# Fitting a helical minibinder to a DUF4240 protein

A tryptophan on one of the target's helices lies at the heart of this site, with a tyrosine one turn away and loops on either side. The target is a DUF4240 domain-containing protein from Nonomuraea angiospora, possibly just one domain of it. Every structure here is computed, and every change in binding is a prediction rather than a measurement.

Target sequence: MDIDGFWELIERSARETDTRKARLAWLENELSQRSVEDIVDYYAALKITQSRGCTVDLYAAYWFVFQKGSLDGFEYFVSWLISLGRSIFEQVADCPDRLIEVPEVLRLLEKEASYYSGSARSLQPRAWTDDEDPEFEGLAYVPYHVYEKIGRDVEDLHEALRARTVGDGFPLIPGVTEGPRGEQWDFDDDQEVRRRLPRIARYRELQDP

Starting binder: MSEEEREELKGEIKALREEIEFLEELIGTIVSILQNDDDLSDEEIRFLFNLLRELERELSKAEYYLDRMERKERQAQ

In silico complex, binder last:
């Protein structure tokens, strides 16, 4: 399985199902019928794709656009972007400022605004359902659940990935060097925000004149 | 990294940890009020939820900066 095969599975899982639970079950079932080599290839493609989204500017875009900004939440947000399909993911990963142009993002922001305009007594900690939440943790765990389903130890999956990442070629080497790539900038500096994230900055100014 | 730079990094890490502790305490107080005070008006509930949202965003940013600085400290050792 190559990167095109990875994206084909991601996008087909969305077309074939109506809920996150059903989508995860569909992916797990589909991968469980494939060779161990294909499962490891899927895992490697997932990690490479997650790494492509792991940048300072995408974290900043996530923090400015959404309520939650934890580092764990950011990882699940990148998985959520992957779940929206190849075209949206690559466009936003290459230009994080375009996050505010994603139709799914705009729908979530509109729902959030409507939710907090309602009765104060009906307020909950989260404005979005599990199926809507722009943090899709379960997608990251699909390869582990597949290994469990076929009766293999999850540690063997990590070892198989490490065997594929010999040398300097892969950005997803497990270890202490994880973290968003890029030069850190001051998120409180309005000039930096306008320079780095001009579309997001403009959207925020229009919402809060 | 020079010894001076390492000491400045430690100072910045300490300051961020203190900010995080302050934010966590404030968030905890607001959550307690929302959970335990049955006499809050709709306006007071809305204000506290908005304040909670803003504090949680600031906490997330501080934790992000702390993780960046802690990784930098580990690489210097």
């Amino acid at each position: 399985m190559d990167i095109d095969g990875f994206w084909e599975l991601i996008e087909r899982s969305a077309r074939e199902t109506d809920t996150r639970k059903a989508r995860l079950a569909w992916l797990e079932n589909e991968l469980s019928q494939r060779s161990v080599e294909d499962i490891v290839d899927y895992y490697a493609a997932l990690k490479i794709t997650q790494s492509r989204g792991c940048t300072v500017d995408l974290y900043a875009a996530y923090w400015f656009v959404f309520q939650k900004g934890s580092l764990d939440g950011f990882e699940y947000f990148v998985s959520w972007l992957i779940s929206l399909g190849r075209s949206i993911f690559e466009q936003v990963a290459d230009c994080p400022d375009r996050l505010i142009e994603v139709p799914e993002v705009l729908r979530l922001l509109e729902k959030e605004a409507s939710y907090y305009s309602g009765s104060a007594r009906s307020l909950q900690p989260r404005a979005w359902t599990d199926d809507e939440d722009p943090e899709f943790e379960g997608l990251a765990y699909v390869p582990y659940h597949v290994y469990e389903k076929i009766g293999r130890d999850v540690e063997d999956l990590h070892e198989a990935l490490r065997a594929r990442t010999v040398g300097d070629g892969f950005p997803l080497i497990p270890g202490v060097t994880e973290g968003p790539r890029g030069e850190q900038w001051d998120f409180d500096d309005d000039q930096e925000v306008r320079r780095r994230l001009p579309r997001i900055a403009r959207y925020r100014e229009l919402q809060d004149p | 990294m020079s010894e001076e730079e390492r000491e400045e990094l430690k100072g910045e890490i300490k300051a961020l940890r203190e900010e995080i502790e302050f934010l966590e305490e404030l968030i905890g107080t607001i959550v307690s009020i929302l959970q335990n005070d049955d006499d809050l008006s709709d306006e007071e509930i809305r204000f506290l939820f908005n304040l909670l949202r803003e504090l949680e965003r600031e906490l997330s940013k501080a934790e992000y900066y702390l993780d960046r600085m802690e990784r930098k400290e580990r690489q210097a050792q």

The binder lays its second helix across the site. One end meets the target's Ala120–Leu123 loop, the middle crosses target Trp63 and Tyr59, and the other end reaches the target loop from Val176 to Asp188. Replacements are always in the binder, and each candidate is compared with the parent, the best design so far.

## R53L/R57A/S60D/Y64F

With R53L/R57A/S60D/Y64F, the binder is predicted to bind much more weakly. In the parent, Arg53 hydrogen-bonds to target Gln67 and pairs with Glu112, neither of which a leucine side chain can do. Arg57 lies against target Trp63, Ser60 bonds to the backbone of target Ser70, and Tyr64 bonds to target Gln184. The candidate has no reliable placement, and the four effects cannot be separated.

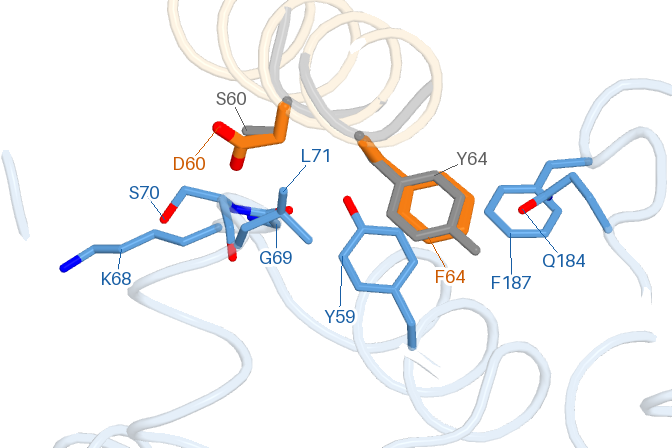
Y64F and S60D near target Tyr59, Ser70 and Gln184, with old side chains gray, new ones orange and target residues blue. Throughout, dashed lines are the polar contacts of just the one model drawn; the text goes by what most predictions agree on, which may be fewer bonds.

## S60D/Y64F

S60D/Y64F is predicted to bind more tightly and becomes the parent. Where serine bonded to the backbone of target Ser70, Asp60 bonds to those of both Gly69 and Ser70, plausibly because a carboxylate suits a loop's exposed amides. Phe64 gives up target Gln184 and Leu71, keeps Tyr59 and Phe187, and gains Val56 and Pro180, a largely nonpolar setting for its ring.

The two share the credit. Their success also implicates R53L, R57A or both in the previous loss.

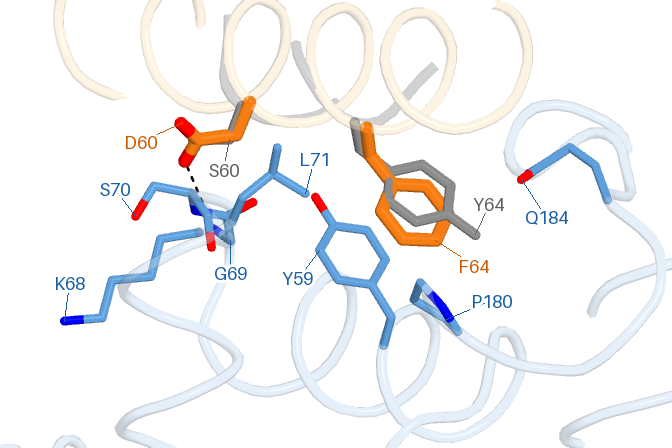
Y64F and S60D with target Tyr59, Gly69, Ser70 and Pro180.

## D42K/I45Q/Y65V/R68K

Predicted binding is far weaker for D42K/I45Q/Y65V/R68K, and no dependable complex emerges. Lys42 turns a salt bridge with target Arg121 into a potential repulsion, while Gln45 makes a neighboring contact polar. At the far end, valine cannot reproduce Tyr65's hydrogen bond to the target Phe187 backbone, and lysine offers fewer donors than Arg68. Both ends of the interface are disturbed at once.

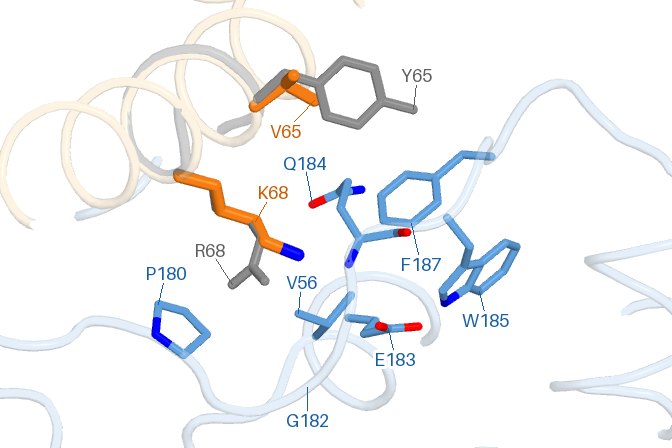
R68K and Y65V beside target Pro180, Gln184 and Phe187.

## D60K/K61E/R68F/Q75T

The D60K/K61E/R68F/Q75T candidate is expected to bind much more weakly. Its position is uncertain, but the parent suggests two reasons: Lys60 cannot accept hydrogen bonds from the target's Gly69–Ser70 backbone, and Glu61 puts an acid where lysine paired with target Asp188. Phe68 also gives up arginine's hydrogen bonds, whereas Gln75 had no lasting contact to lose.

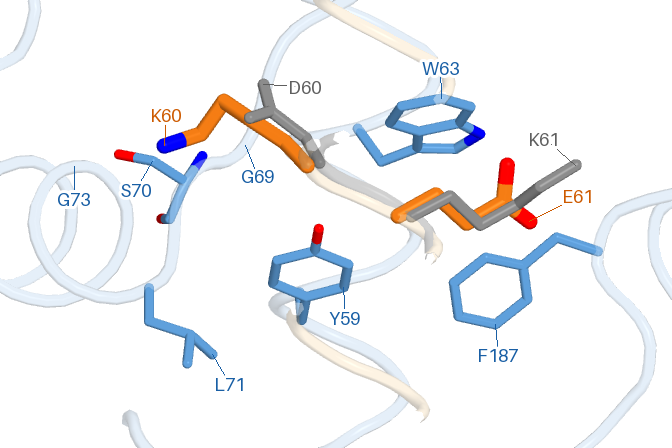
D60K and K61E near target Trp63, Gly69, Ser70 and Phe187.

## D60Q/E63I

D60Q/E63I brings a large drop in predicted binding. Gln60 keeps a bond to the target Gly69 backbone but loses those to Ser70 and Tyr59, leaning toward Gln67 and Lys68. Ile63 rests on target Ser70, where glutamate only grazed Leu71. Farther off, binder Asp42 loses its salt bridge with target Arg121. The longer, neutral glutamine probably fits the loop less well, though it is not tested alone.

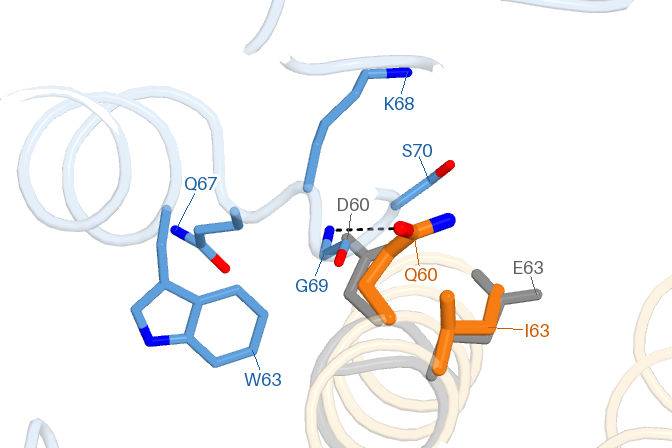
D60Q and E63I with target Gln67, Lys68, Gly69 and Ser70.

## R46L/R57Q/E58R/Q75E

For R46L/R57Q/E58R/Q75E, the prediction is much weaker binding, with no settled arrangement. Leu46 cannot keep arginine's hydrogen bond to the target Gly118 backbone, and Gln57 changes the side chain lying on target Trp63. R57Q and E58R should relieve like-charge approaches to target Arg204 and Asp188, so charge matching alone does not explain the result. Position 75 had no steady partner.

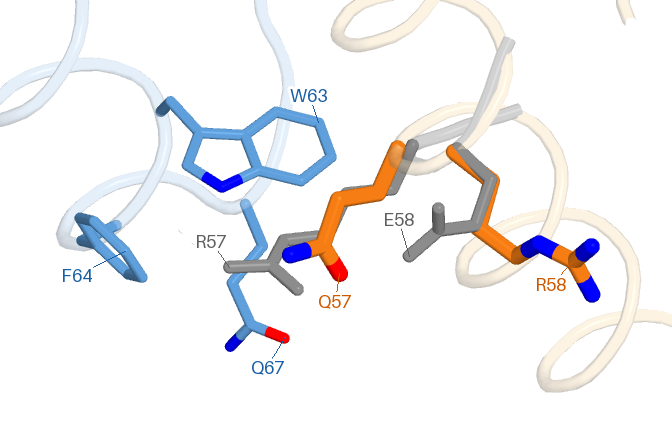
R57Q and E58R near target Trp63, Phe64 and Gln67.

## F49G/R57A/E58K/D67H

F49G/R57A/E58K/D67H is likewise predicted to bind far more weakly, and its placement is unresolved. Phe49 only brushes target Leu123 in the parent, but glycine there may destabilize the binding helix. Ala57 shortens the side chain over target Trp63, Lys58 reverses the charge near target Asp188, and His67 alters a contact with target Leu71. None can be singled out.

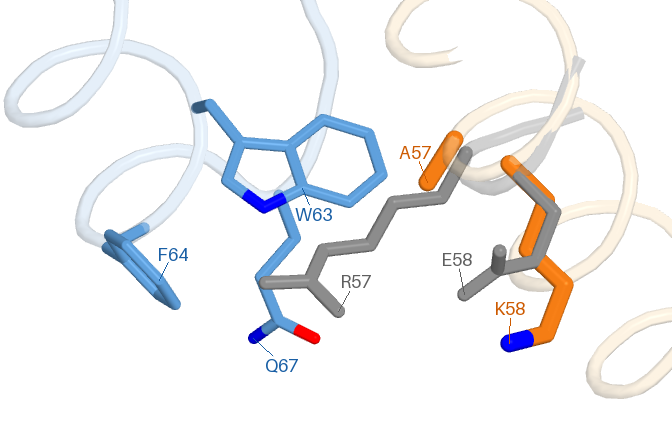
R57A and E58K beside target Trp63, Phe64 and Gln67.

## D42W/I45D

With D42W/I45D, computed binding becomes much weaker. Both positions face target Arg121 in the parent, Asp42 pairing with its charge and Ile45 lying against it and Ala120. The candidate effectively swaps the acidic and hydrophobic roles and yields no convincing complex, suggesting that an acid merely somewhere near this arginine is not enough.

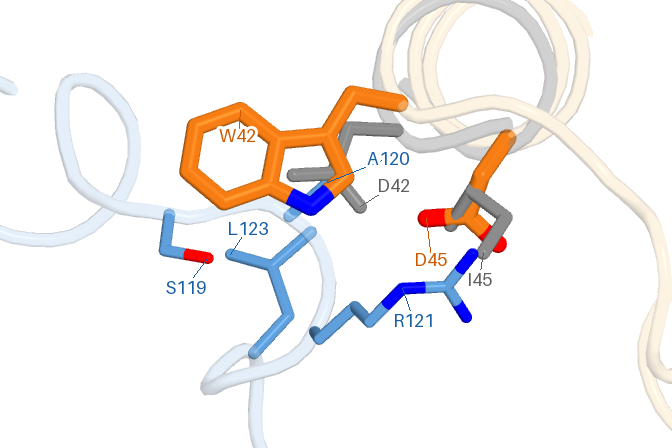
D42W and I45D near target Ala120, Arg121 and Leu123.

## F49Y/R57E

F49Y/R57E is predicted to bind more weakly, and the binder sits differently on the target. Tyr49 meets target Leu172 instead of Leu123. Position 57 leaves target Trp63 and Gln67 for His158 and Arg162, forming a salt bridge with the latter but also approaching Glu155. That new ion pair belongs to another binding mode and says little about the original site.

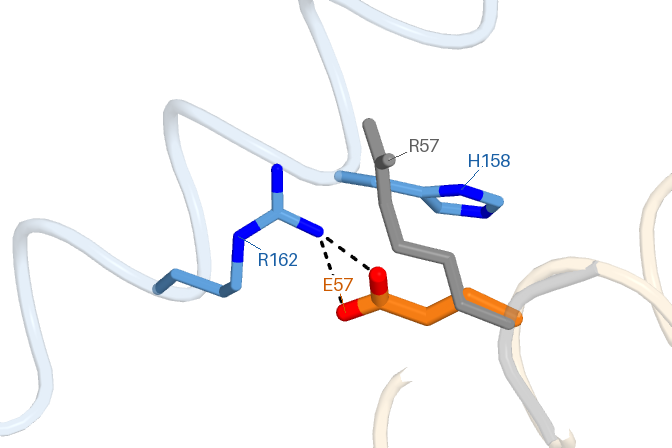
R57E with target His158 and Arg162.

## R46E/F64K

Much weaker binding is predicted for R46E/F64K, with no trustworthy pose. Lys64 brings a charge to where the ring sat among target Val56, Tyr59, Pro180 and Phe187, which is probably costly. Glu46 also cannot donate arginine's hydrogen bond to the target Gly118 backbone.

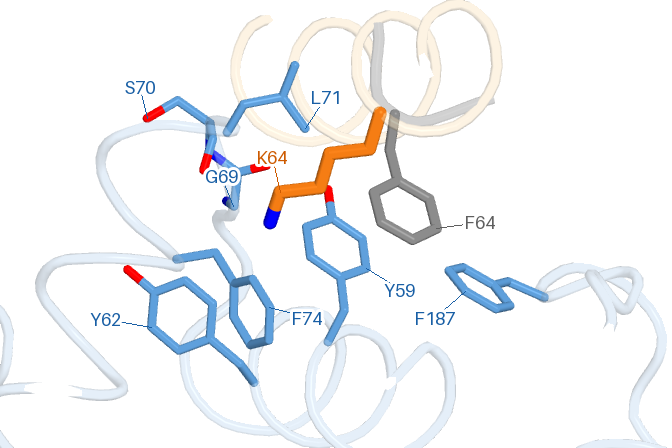
F64K near target Tyr59, Leu71 and Phe187.

## E56R/R57A/R68L/M69N

E56R/R57A/R68L/M69N is predicted to bind more tightly and takes over as parent. Ala57 still contacts target Trp63 and Gln67, makes a backbone hydrogen bond to Trp63, and removes the positive charge near Arg204. Leu68 trades arginine's hydrogen bonds for simple packing against target Pro180 and Gln184. Arg56 and Asn69, at positions previously without steady contacts, only skim the target.

Elsewhere, binder Phe49 gains target Ala120 and Arg121, and binder Gln35 reaches Leu123. No single replacement can claim the gain. Since alanine is tolerated at 57 here, R53L becomes the likelier cause of the first candidate's loss.

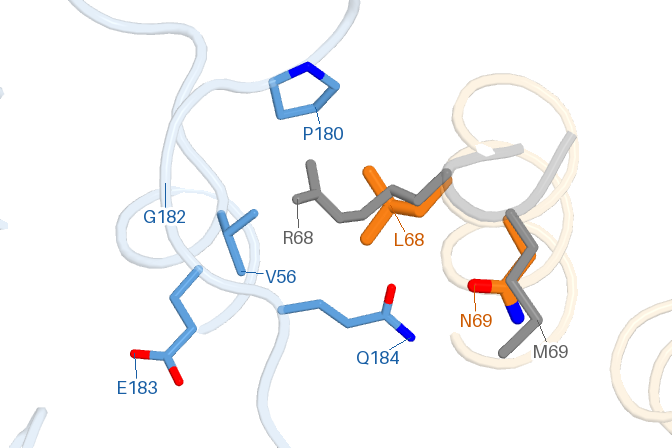
R68L and M69N with target Val56, Pro180 and Gln184.

## R53K/Y65F

R53K/Y65F leaves predicted binding about the same, and the parent is kept. Lys53 exchanges the hydrogen bond to target Gln67 and contact with Tyr116 for a salt bridge with Glu112. Phe65 stays against target Gln184 and Phe187 but loses the bonds to the Trp185 and Phe187 backbone. Either the hydroxyl matters little or the new salt bridge offsets its loss.

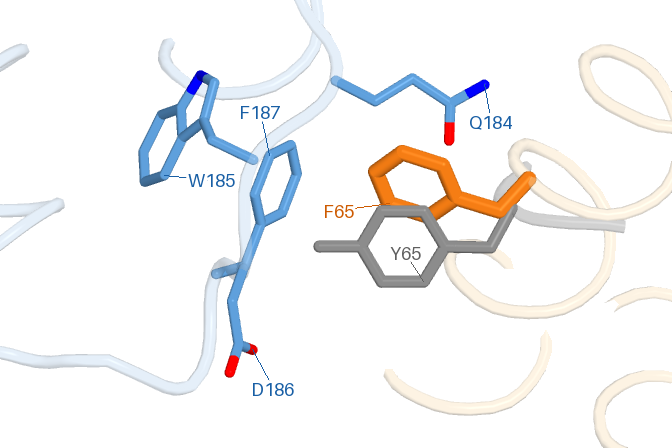
Y65F beside target Gln184, Trp185 and Phe187.

## F49L/R53E/F64Y/Y65R

The prediction for F49L/R53E/F64Y/Y65R is far weaker binding, without a well-defined interface. Leu49 shrinks a side chain that now spans target Ala120 through Leu123, and Glu53 brings a negative charge toward target Glu112. Tyr64 restores a hydroxyl in nonpolar surroundings, while Arg65 removes the ring against target Phe187. Any of these could contribute.

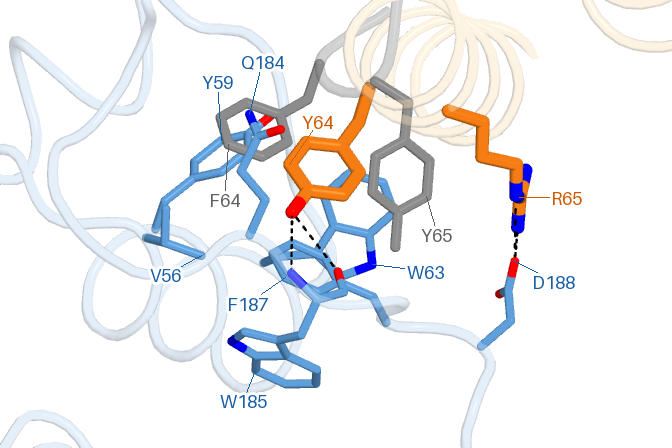
F64Y and Y65R near target Tyr59, Gln184, Phe187 and Asp188.

## R46Q/R56Q/E58K/F64Y

R46Q/R56Q/E58K/F64Y is expected to bind much more weakly and cannot be placed with confidence. The contacts explain this poorly: both arginines make only glancing contact, and Lys58 should suit target Asp188. Tyr64 may fit less well than phenylalanine, but the starting design accommodated it. Notably, every candidate with a basic residue at 58 has fared badly, though always alongside other replacements.

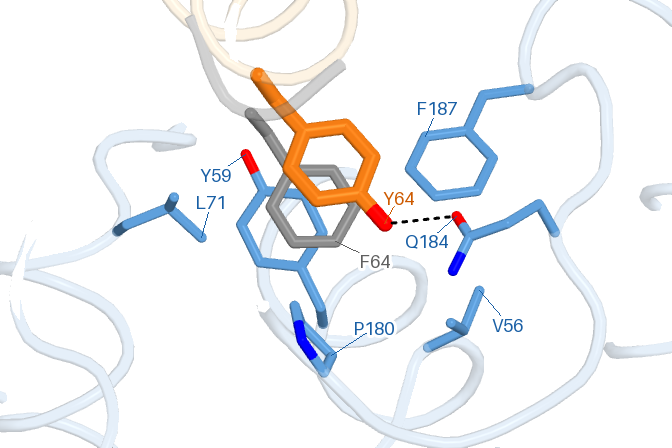
F64Y with target Val56, Tyr59, Pro180 and Phe187.

## I45V/R53K

Predicted binding is much weaker with I45V/R53K, and the pose is undetermined. Lys53 was tolerated alongside Phe65, so suspicion falls on Val45, which trims the side chain against target Arg121 and is less favorable in a helix. The backgrounds differ, however, and one lost methylene is a thin explanation for so large an effect.

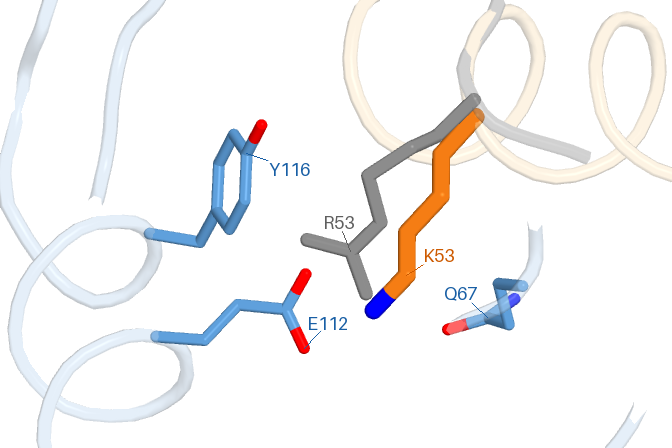
R53K near target Gln67, Glu112 and Tyr116.

## A57I/L68P

A57I/L68P makes the binder, by prediction, bind far more weakly, leaving no credible complex. Proline probably disrupts the helix where Leu68 met target Pro180 and Gln184. Isoleucine, branched close to the backbone, may also crowd target Trp63, where both alanine and the flexible arginine fit.

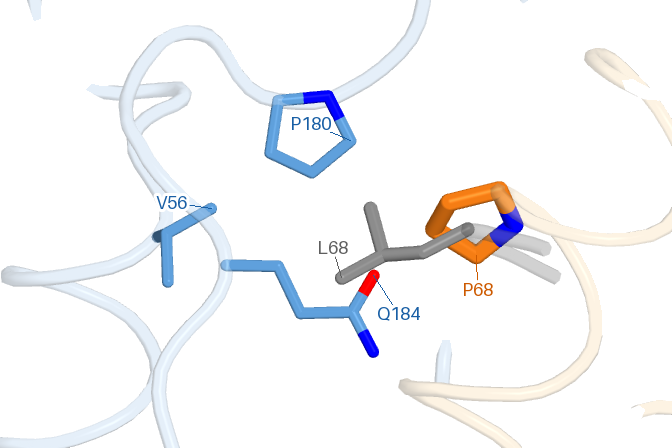
L68P beside target Val56, Pro180 and Gln184.

## N69S/R71E

With N69S/R71E, binding is computed to be much weaker and the docking is uncertain. Asn69 scarcely reaches target Gln184, but Arg71 hydrogen-bonds to the target Thr177 backbone and lies along Glu178 and Gly179. Glutamate would lose that donor and set one acid beside another, making it the likelier cause.

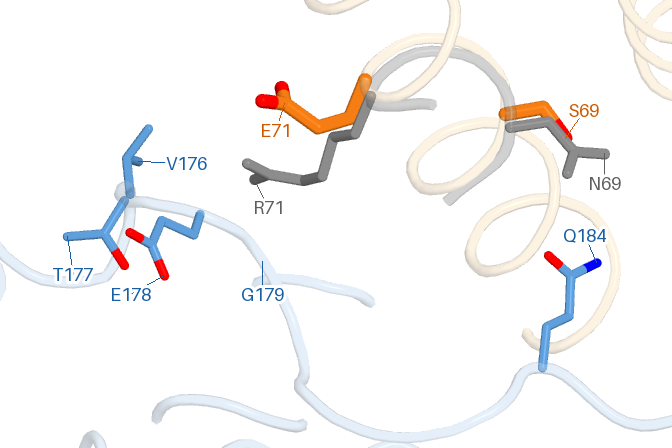
R71E and N69S near target Thr177, Glu178 and Gln184.

## N69Q/R71Q

N69Q/R71Q is also predicted to bind far more weakly, again without a secure placement. Gln71 is neutral, so repulsion from target Glu178 cannot account for both results. Losing arginine's reach and positive charge fits both, although position 69 changes each time too.

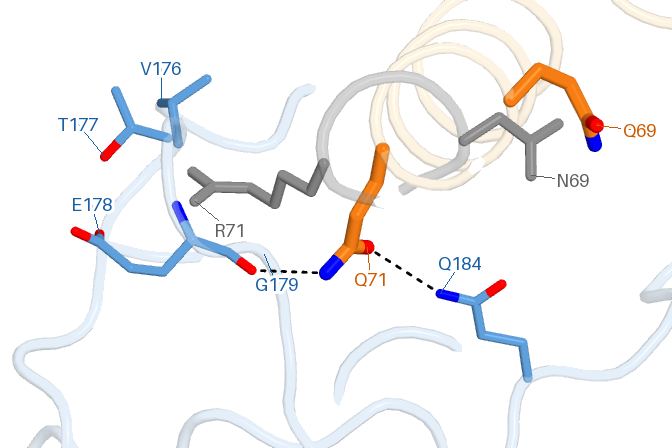
R71Q and N69Q with target Thr177, Glu178, Gly179 and Gln184.

## The resulting design

The best design carries S60D/Y64F and E56R/R57A/R68L/M69N. It has a confidently modelled interface and is predicted to bind much more tightly than the start.

Final binder: MSEEEREELKGEIKALREEIEFLEELIGTIVSILQNDDDLSDEEIRFLFNLLRELRAELDKAEFYLDLNERKERQAQ

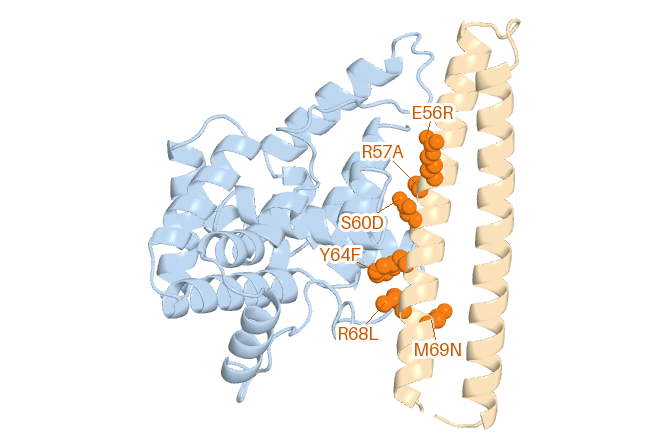
The final complex, with the target pale blue, the binder pale orange and side chains that differ from the start as orange spheres.

## What the target wants

Because replacements came in groups, these preferences are inferences. At the center, the predictions favor a short acid at binder position 60 for the target's Gly69–Ser70 backbone, and phenylalanine at 64 among target Val56, Tyr59, Pro180 and Phe187. Alanine suffices at 57 against target Trp63, while Lys61 lies across target Trp63 and Phe187 and pairs with Asp188.

At one end, they favor binder Ile45 and Phe49 against the target's Ala120–Leu123 loop, and a basic residue at 53 near target Gln67 and Glu112. At the other, they favor an aromatic ring at 65, leucine at 68 against target Pro180, and arginine at 71 along target Thr177–Gly179.

They argue against glycine or proline in the binding helix, a charge at 64, longer side chains at 60 and the loss of Arg71. Reversing a charge just to complement a nearby target residue, as at 57 or 58, never comes with tighter predicted binding here.